The target was the flagellar assembly protein FliW from Clostridioides mangenotii: MNVEFRKPLLGFDNLNKFEILDVEANPLFNEINSTEDKNISFLSISPFAVDEDYEIDLSDSDIKDLEIENPEDVILLNIITLGESLATSTVNMRAPIVLNINKELASQIVIQNDKYDIKTPFKLRGDK

The starting design was a minibinder of 69 residues: MKFDVKTLKEAYEAVEEEFGNPSASLEELEDGTYWLIVTNYDDPDDDRKNLFIFSEDEKLLYQRLATAQ

In silico complex, binder last:
Amino acid sequence: MNVEFRKPLLGFDNLNKFEILDVEANPLFNEINSTEDKNISFLSISPFAVDEDYEIDLSDSDIKDLEIENPEDVILLNIITLGESLATSTVNMRAPIVLNINKELASQIVIQNDKYDIKTPFKLRGDK
Amino acid sequence: MKFDVKTLKEAYEAVEEEFGNPSASLEELEDGTYWLIVTNYDDPDDDRKNLFIFSEDEKLLYQRLATAQ
Repeated sequence: MNVEFRKPLLGFDNLNKFEILDVEANPLFNEINSTEDKNISFLSISPFAVDEDYEIDLSDSDIKDLEIENPEDVILLNIITLGESLATSTVNMRAPIVLNINKELASQIVIQNDKYDIKTPFKLRGDK
Repeated sequence: MKFDVKTLKEAYEAVEEEFGNPSASLEELEDGTYWLIVTNYDDPDDDRKNLFIFSEDEKLLYQRLATAQ
């Protein structure tokens, strides 16, 4: 699906149009590709696959900017940074992408507390 | 960049042909899939990593060139 970012991805302020694709291998993952710069692509995971208690508080401004009408409209995508192996890979749990799937609008929102880390080790919940 | 490969063996061969100094990490997840991460050390400014995901019978399900964030 094609989406427009209302708050850009950090470090990519000039890019606001992306295509979000499913990863056929596992629906927990999505590919996030710039349609404006073909060299810019990200892999994301549902944060609930990393932390089942994951929660965010959206500001009234964020709800308005994303045109969110119902909680069911919201999907969270958290960017994965691949290392040389999965063991050295991390998930940015501090700055989720908040997607309104019905409006095709997204923002990267920075969580203001210290509960979550930018470099959380990549571990699926069943990975004990 | 995408490789024209269908199997794990073909992915290893394509990587060795395309990259001058590849390093590969293969890991099986609990869902039975295999994740292959390939790092190319030829260019110290190029930290791109290829990701390949294979089924339990080693057929390609997904590939992408990872970018630095």

Let us begin with the site. On one side lay a stretch of FliW running from the loop residue L82 to the helical L86, against which the binder set S25, E27, W35, I37, K49 and L51. Nearby, the target's strands offered the hydrophobic F29, F42, L43 and I79, along with the polar E31 and S41. These were met mostly by the binder's fourth strand and tail, from Y62 to Q69. Every structure here, and every gain or loss in binding, came from computation, with nothing measured at the bench. Each step mutated the best design so far and was judged against it.

## Step 1: I37L/Y41W

The double mutation I37L/Y41W ranked worse than the starting design. I37, on the binder's second strand, had rested against target E84, S85 and L86, while Y41, in a loop, had hydrogen-bonded to E84. Leucine moved a branch point and tryptophan removed a hydroxyl. Either could have mattered, but they came together, and the variant could not be placed reliably on the target.

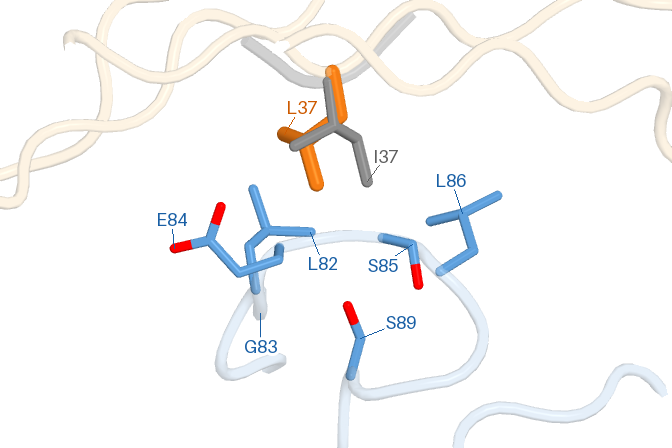
I37L is shown near target E84, S85 and L86, with the old side chain in gray, the new one in orange and target residues in blue. Throughout, dashed lines are the polar contacts of just the one model drawn; the discussion ignores those that don't recur across predictions.

## Step 2: E27R

E27R also scored below the starting design. This glutamate, on the binder's first strand, had lain against target L86. Arginine reversed the charge and lengthened the side chain, which may have suited that spot poorly, although there was no trustworthy model of the complex to show how.

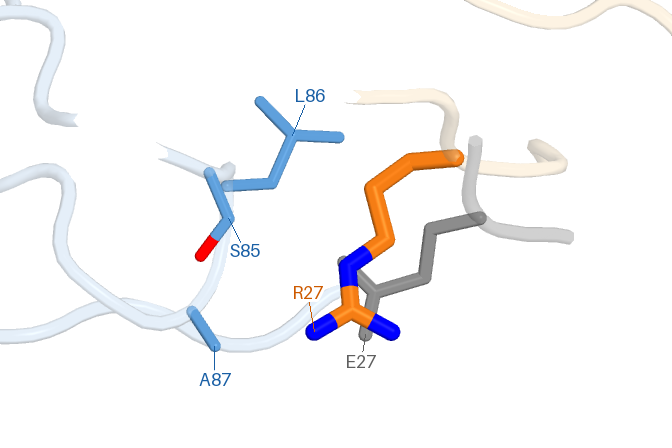
E27R appears beside target S85, L86 and A87.

## Step 3: E27D/E30P

With E27D/E30P the modelled interface improved, and this became the best design so far. The shorter D27 kept the contact with target L86 and added a hydrogen bond to its backbone. In the following binder loop, E30 had held a negative charge near target D127; proline removed that likely repulsion and settled against L124 and D127.

Around them, binder L29 reached target L124, binder W35 reached target L43, and binder D31 hydrogen-bonded to target N26, though binder R64 lost its salt bridge to target E31. Both mutations made chemical sense, and we cannot divide the credit between them.

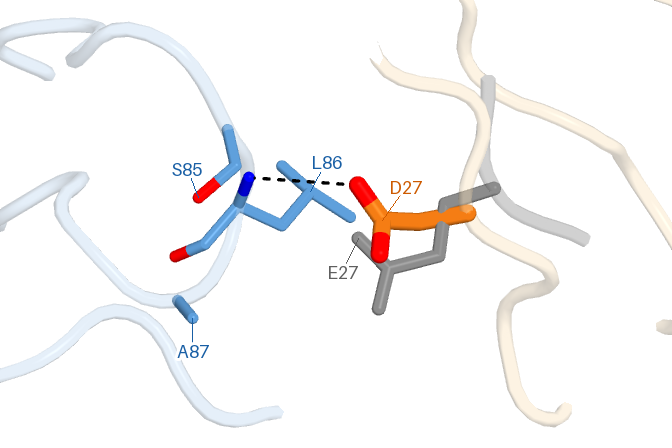
E27D is drawn with target S85, L86 and A87.

## Step 4: D31A

D31A ranked far worse than the new best design. Alanine removed the carboxylate through which this binder loop could accept a hydrogen bond from target N26. No dependable binding arrangement emerged, so a role for that lost bond was only an inference.

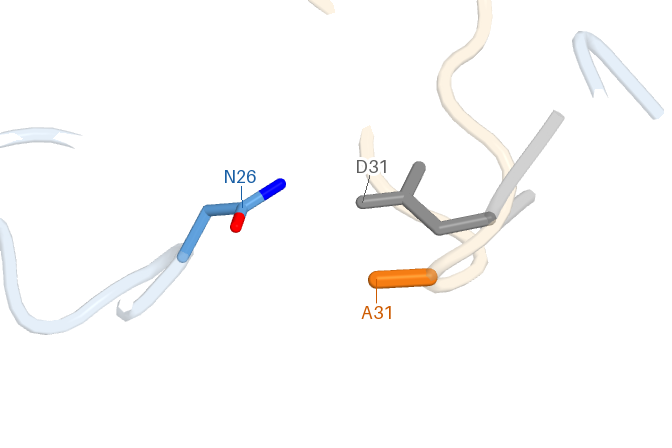
D31A is shown next to target N26.

## Step 5: D31G

At the same position, D31G scored far below the best design so far, again leaving the binder's placement uncertain. Glycine can adopt loop conformations that alanine cannot, yet it likewise had no side chain to offer target N26. Together the two results suggested that the aspartate itself mattered, through its hydrogen bond or by shaping the loop.

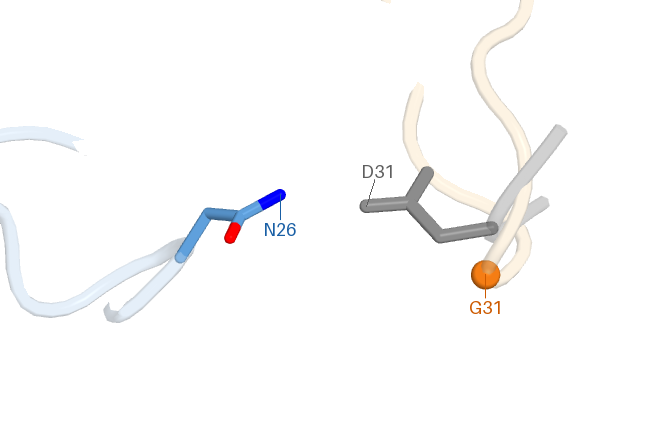
D31G is shown next to target N26.

## Step 6: Y62S

Y62S made the modelled interaction much stronger and was carried forward. On the binder's fourth strand, tyrosine had touched target V23 and E31 and hydrogen-bonded to the latter, whereas serine only grazed V23. Meanwhile, binder R64 regained its salt bridge to target E31.

Binder L29 also shifted from target L124 to F29, and binder D31 nestled against target N26, while binder K49 and I53 lost their packing with target E84 and A25, respectively. Perhaps the bulky ring, for all its contacts, had kept the rest of the binder from seating well.

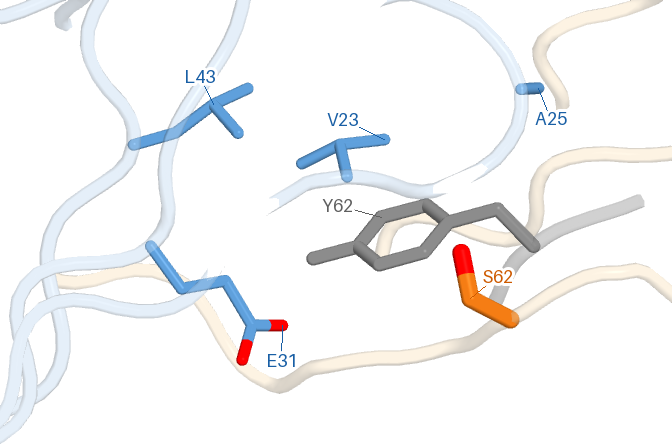
Y62S appears among target V23, A25, E31 and L43.

## Step 7: I53L

I53L underperformed badly in silico. By now I53, on the binder's third strand, only brushed target V23, so its contacts did not explain the result, and the variant gave no reliable complex. Isoleucine generally favors strands more than leucine does, so the cost may have lain within the binder.

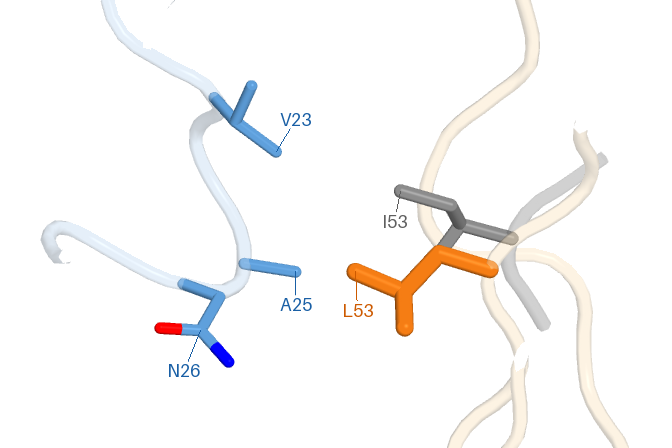
I53L is drawn with target V23, A25 and N26.

## Step 8: A66I

The modelled interface deteriorated with A66I. Alanine, on the fourth strand, had made only glancing contact with target S41 and L82, and isoleucine pressed against F42, L43 and L82. Binder R64 gained contact with target S41 as well. However, binder Q69 lost its hydrogen bonds to target T81 and N92, suggesting that the extra bulk had disturbed the tail.

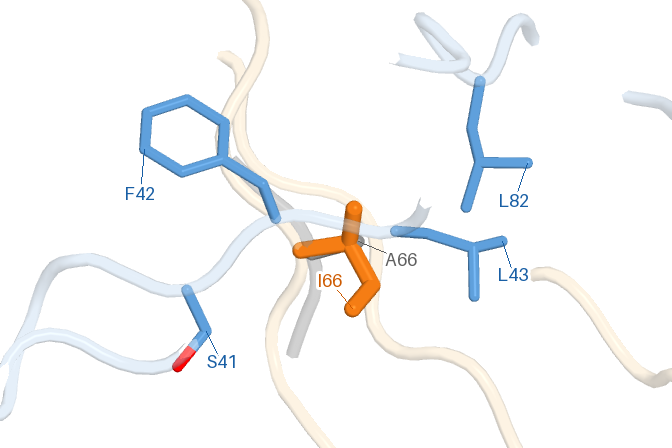
A66I is shown with target S41, F42, L43 and L82.

## Step 9: S25A

S25A ranked far worse than the best design so far. The serine, on the binder's first strand, had sat against target S85, and without its hydroxyl the binder had no well-defined position. A small polar group may have suited this polar stretch of loop, though S25 had shown no hydrogen bond to the target that would explain so large a drop.

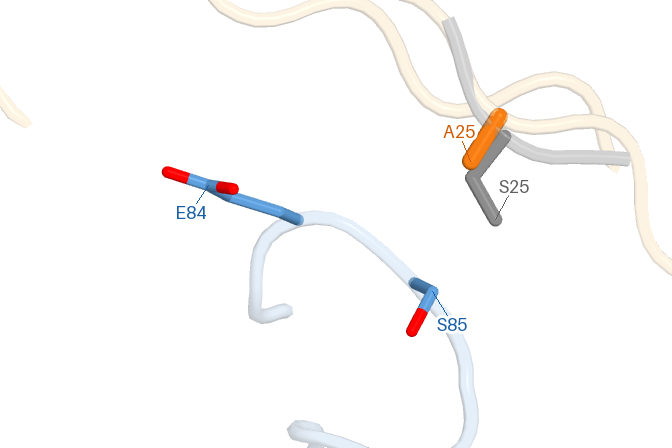
S25A appears beside target E84 and S85.

## Step 10: Q69H

With Q69H, the modelled interaction became much weaker. The binder's terminal glutamine had lain against target I79 and hydrogen-bonded to N92, Q108 and the backbone of L10, while its own backbone bonded to T81. Histidine kept the links to I79, T81 and Q108 and added contact with F42, but lost L10 and N92. The ring apparently could not reproduce the bonding geometry of a flexible amide.

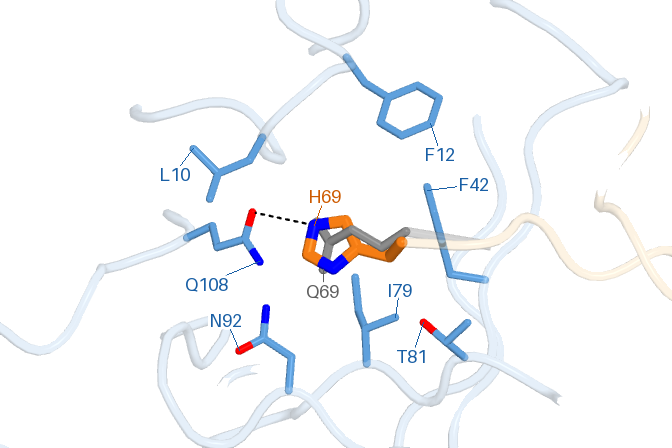
Q69H is shown with target residues including L10, F42, I79, T81, N92 and Q108.

## Step 11: Q69R

Q69R, too, scored far below the best design so far. Arginine touched target F12 and retained the bond from its backbone to T81, but the hydrogen bonds to L10, N92 and Q108 all disappeared. Glutamine can both donate and accept through its side chain, whereas the longer arginine only donates, which probably made it a poor match here.

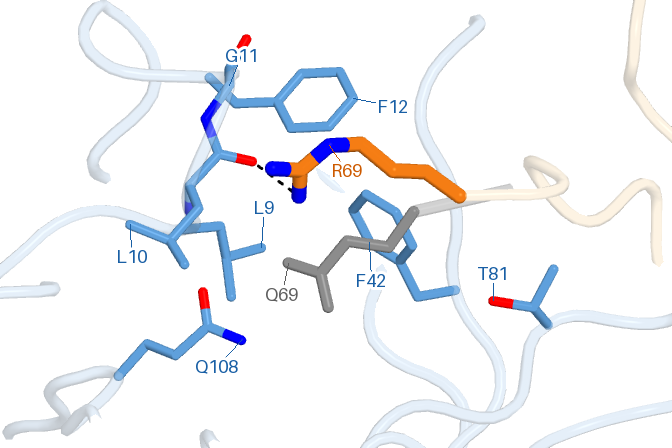
Q69R is drawn with target residues including L10, F12, T81 and Q108.

## Step 12: I37M

I37M fell far behind in silico. On the second strand, isoleucine had been lying against target S85 and L86; with methionine, the complex could not be modelled with confidence. The earlier leucine variant had also ranked worse, albeit with a second mutation. Both results were consistent with a preference for a compact side chain branched close to the backbone.

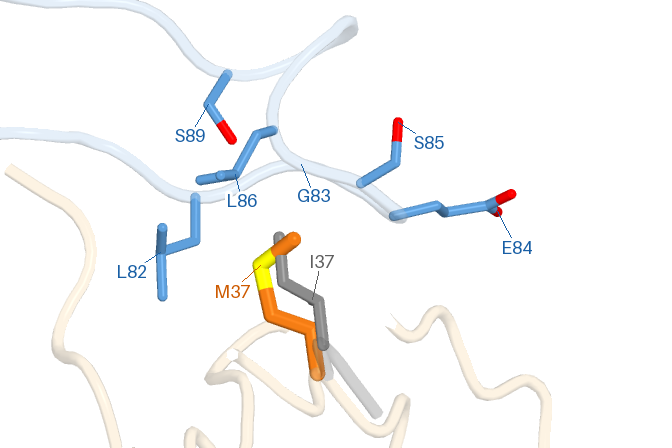
I37M appears alongside target L82 through L86 and S89.

## Step 13: S25N/R48M

The pair S25N/R48M ranked far worse. Binder N25 kept the contact with target S85 and added packing and a hydrogen bond at E84, the bond going to its backbone. Binder loop position 48 only skimmed target N39, before and after. Other contacts grew too, so the visible interface did not account for the decline, and neither mutation could be blamed alone.

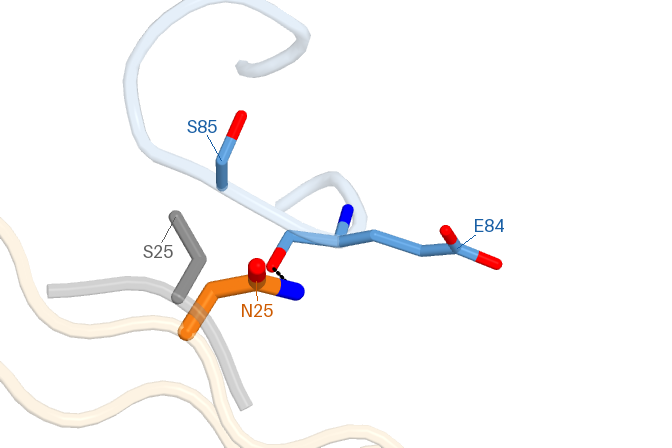
S25N is shown beside target E84 and S85.

## Step 14: R48T/Q69W

R48T/Q69W scored far below the best design so far and yielded no credible placement. Binder R48 had been at the fringe of target N39, while Q69 had held the tail's hydrogen-bond network. Given the histidine and arginine results, the large tryptophan was the likelier cause, but the threonine may have contributed.

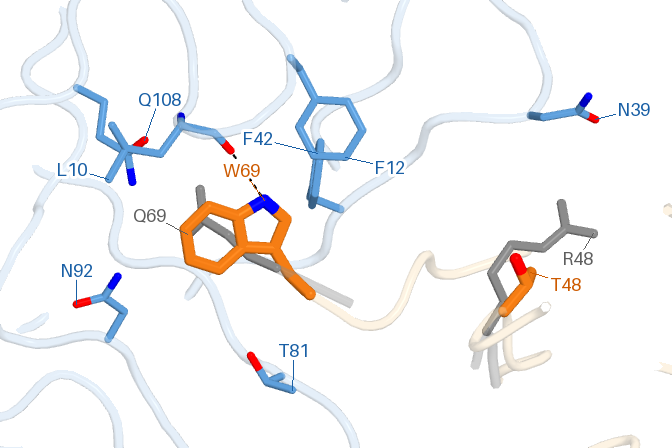
R48T/Q69W is drawn with target residues including L10, N39, T81, N92 and Q108.

## Step 15: L61V

The modelled interface deteriorated sharply with L61V. On the fourth strand, leucine had scarcely reached target A25, whereas valine made fuller contact with it, and binder L29 regained target L124. These added contacts offered no explanation for the outcome.

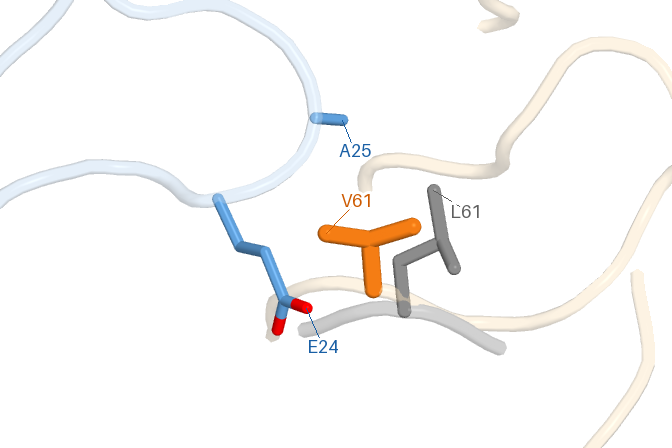
L61V appears next to target E24 and A25.

## Step 16: D27G

D27G ranked far worse, with the binder's position left unresolved. Aspartate had both touched target L86 and hydrogen-bonded to its backbone. Glycine removed the side chain and may also have loosened the binder's first strand, so lost contact and added flexibility were both plausible causes.

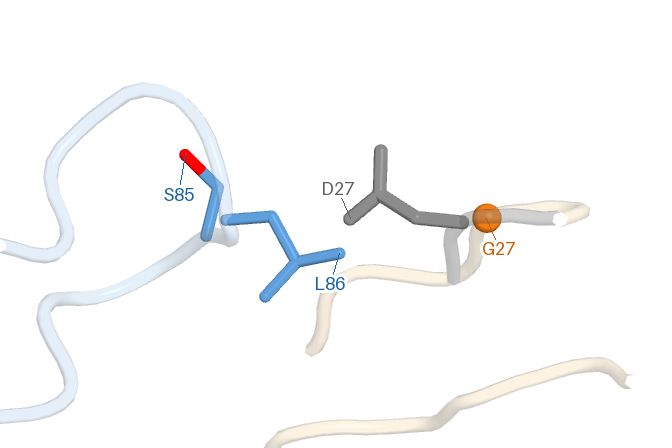
D27G, laid onto the earlier design's pose, is shown with target S85 and L86.

## Step 17: L29E

L29E greatly weakened the modelled interaction. This first-strand leucine had spanned target F29 and L86, and glutamate kept only L86. Putting a charge against that hydrophobic patch probably carried a cost in shedding water, which new contacts from binder L61 and A66 did not offset.

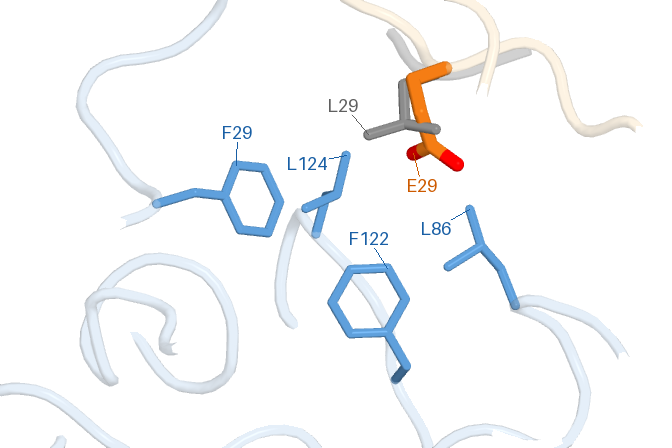
L29E is drawn among target F29, L86, F122 and L124.

## Step 18: R64M

R64M outperformed the best design so far in silico and was kept. On the fourth strand, arginine had lain against target E31 and formed a salt bridge with it. Methionine gave up the charge pair but still touched E31, and extended its contacts to target S41, F42 and L43. Binder K49 also regained target E84, while binder D31 lost its packing against target N26 but kept the hydrogen bond. A flexible, nonpolar side chain seemed to suit this partly hydrophobic surface better.

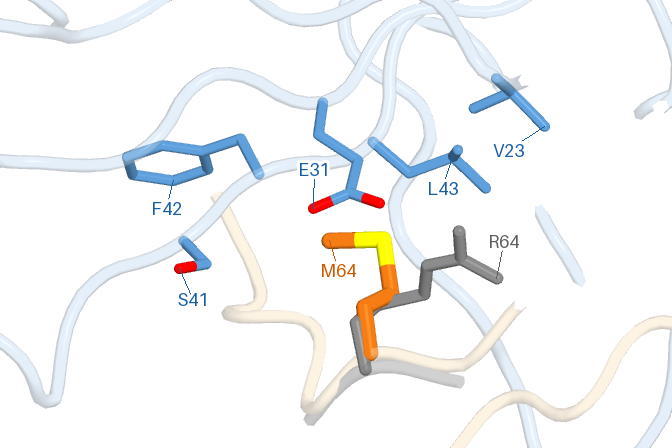
R64M is shown with target V23, E31, S41, F42 and L43.

## The resulting design

The overall best design carried E27D/E30P/Y62S/R64M and ranked far better than the start, with a confidently predicted interface. Its sequence was: MKFDVKTLKEAYEAVEEEFGNPSASLDELPDGTYWLIVTNYDDPDDDRKNLFIFSEDEKLLSQMLATAQ

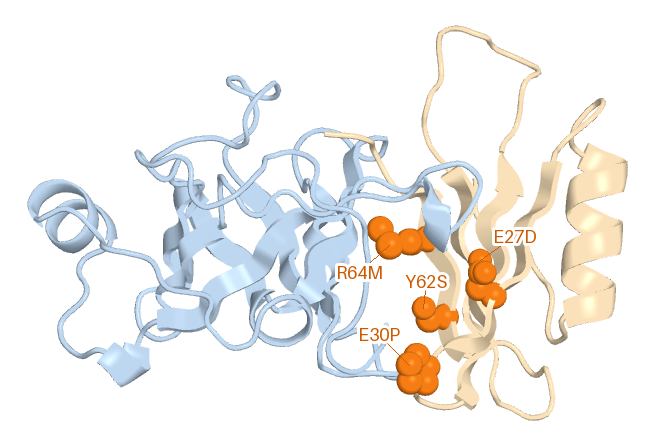
The whole final complex shows the target in pale blue and the binder in pale orange, with side chains that differ from the start as orange spheres.

So what did FliW want from a binder? The predictions favored hydrophobic cover for target F29 and L86, supplied by binder L29 and W35, with I37 alongside. They also favored methionine at binder position 64, against target F42 and L43, and serine over tyrosine at position 62. Around these, they favored short polar side chains: binder S25 by target S85, binder D27 by target L86, and binder D31 bonded to target N26. Binder P30, which arrived with D27, kept a negative charge away from target D127. In the tail, binder T67 bonded to the backbone of target S41, and Q69, reaching target L10, N92 and Q108, outranked every replacement tried.

The predictions argued against glutamate at binder position 29, arginine or glycine at 27, isoleucine's bulk at 66, and stripping the polar groups from 25 or 31. Even the mild-looking I37M, I53L and L61V were costly. Above all, they favored preserving the tail's hydrogen bonds and the fit of each side chain, since extra contacts alone did not ensure a better modelled interface.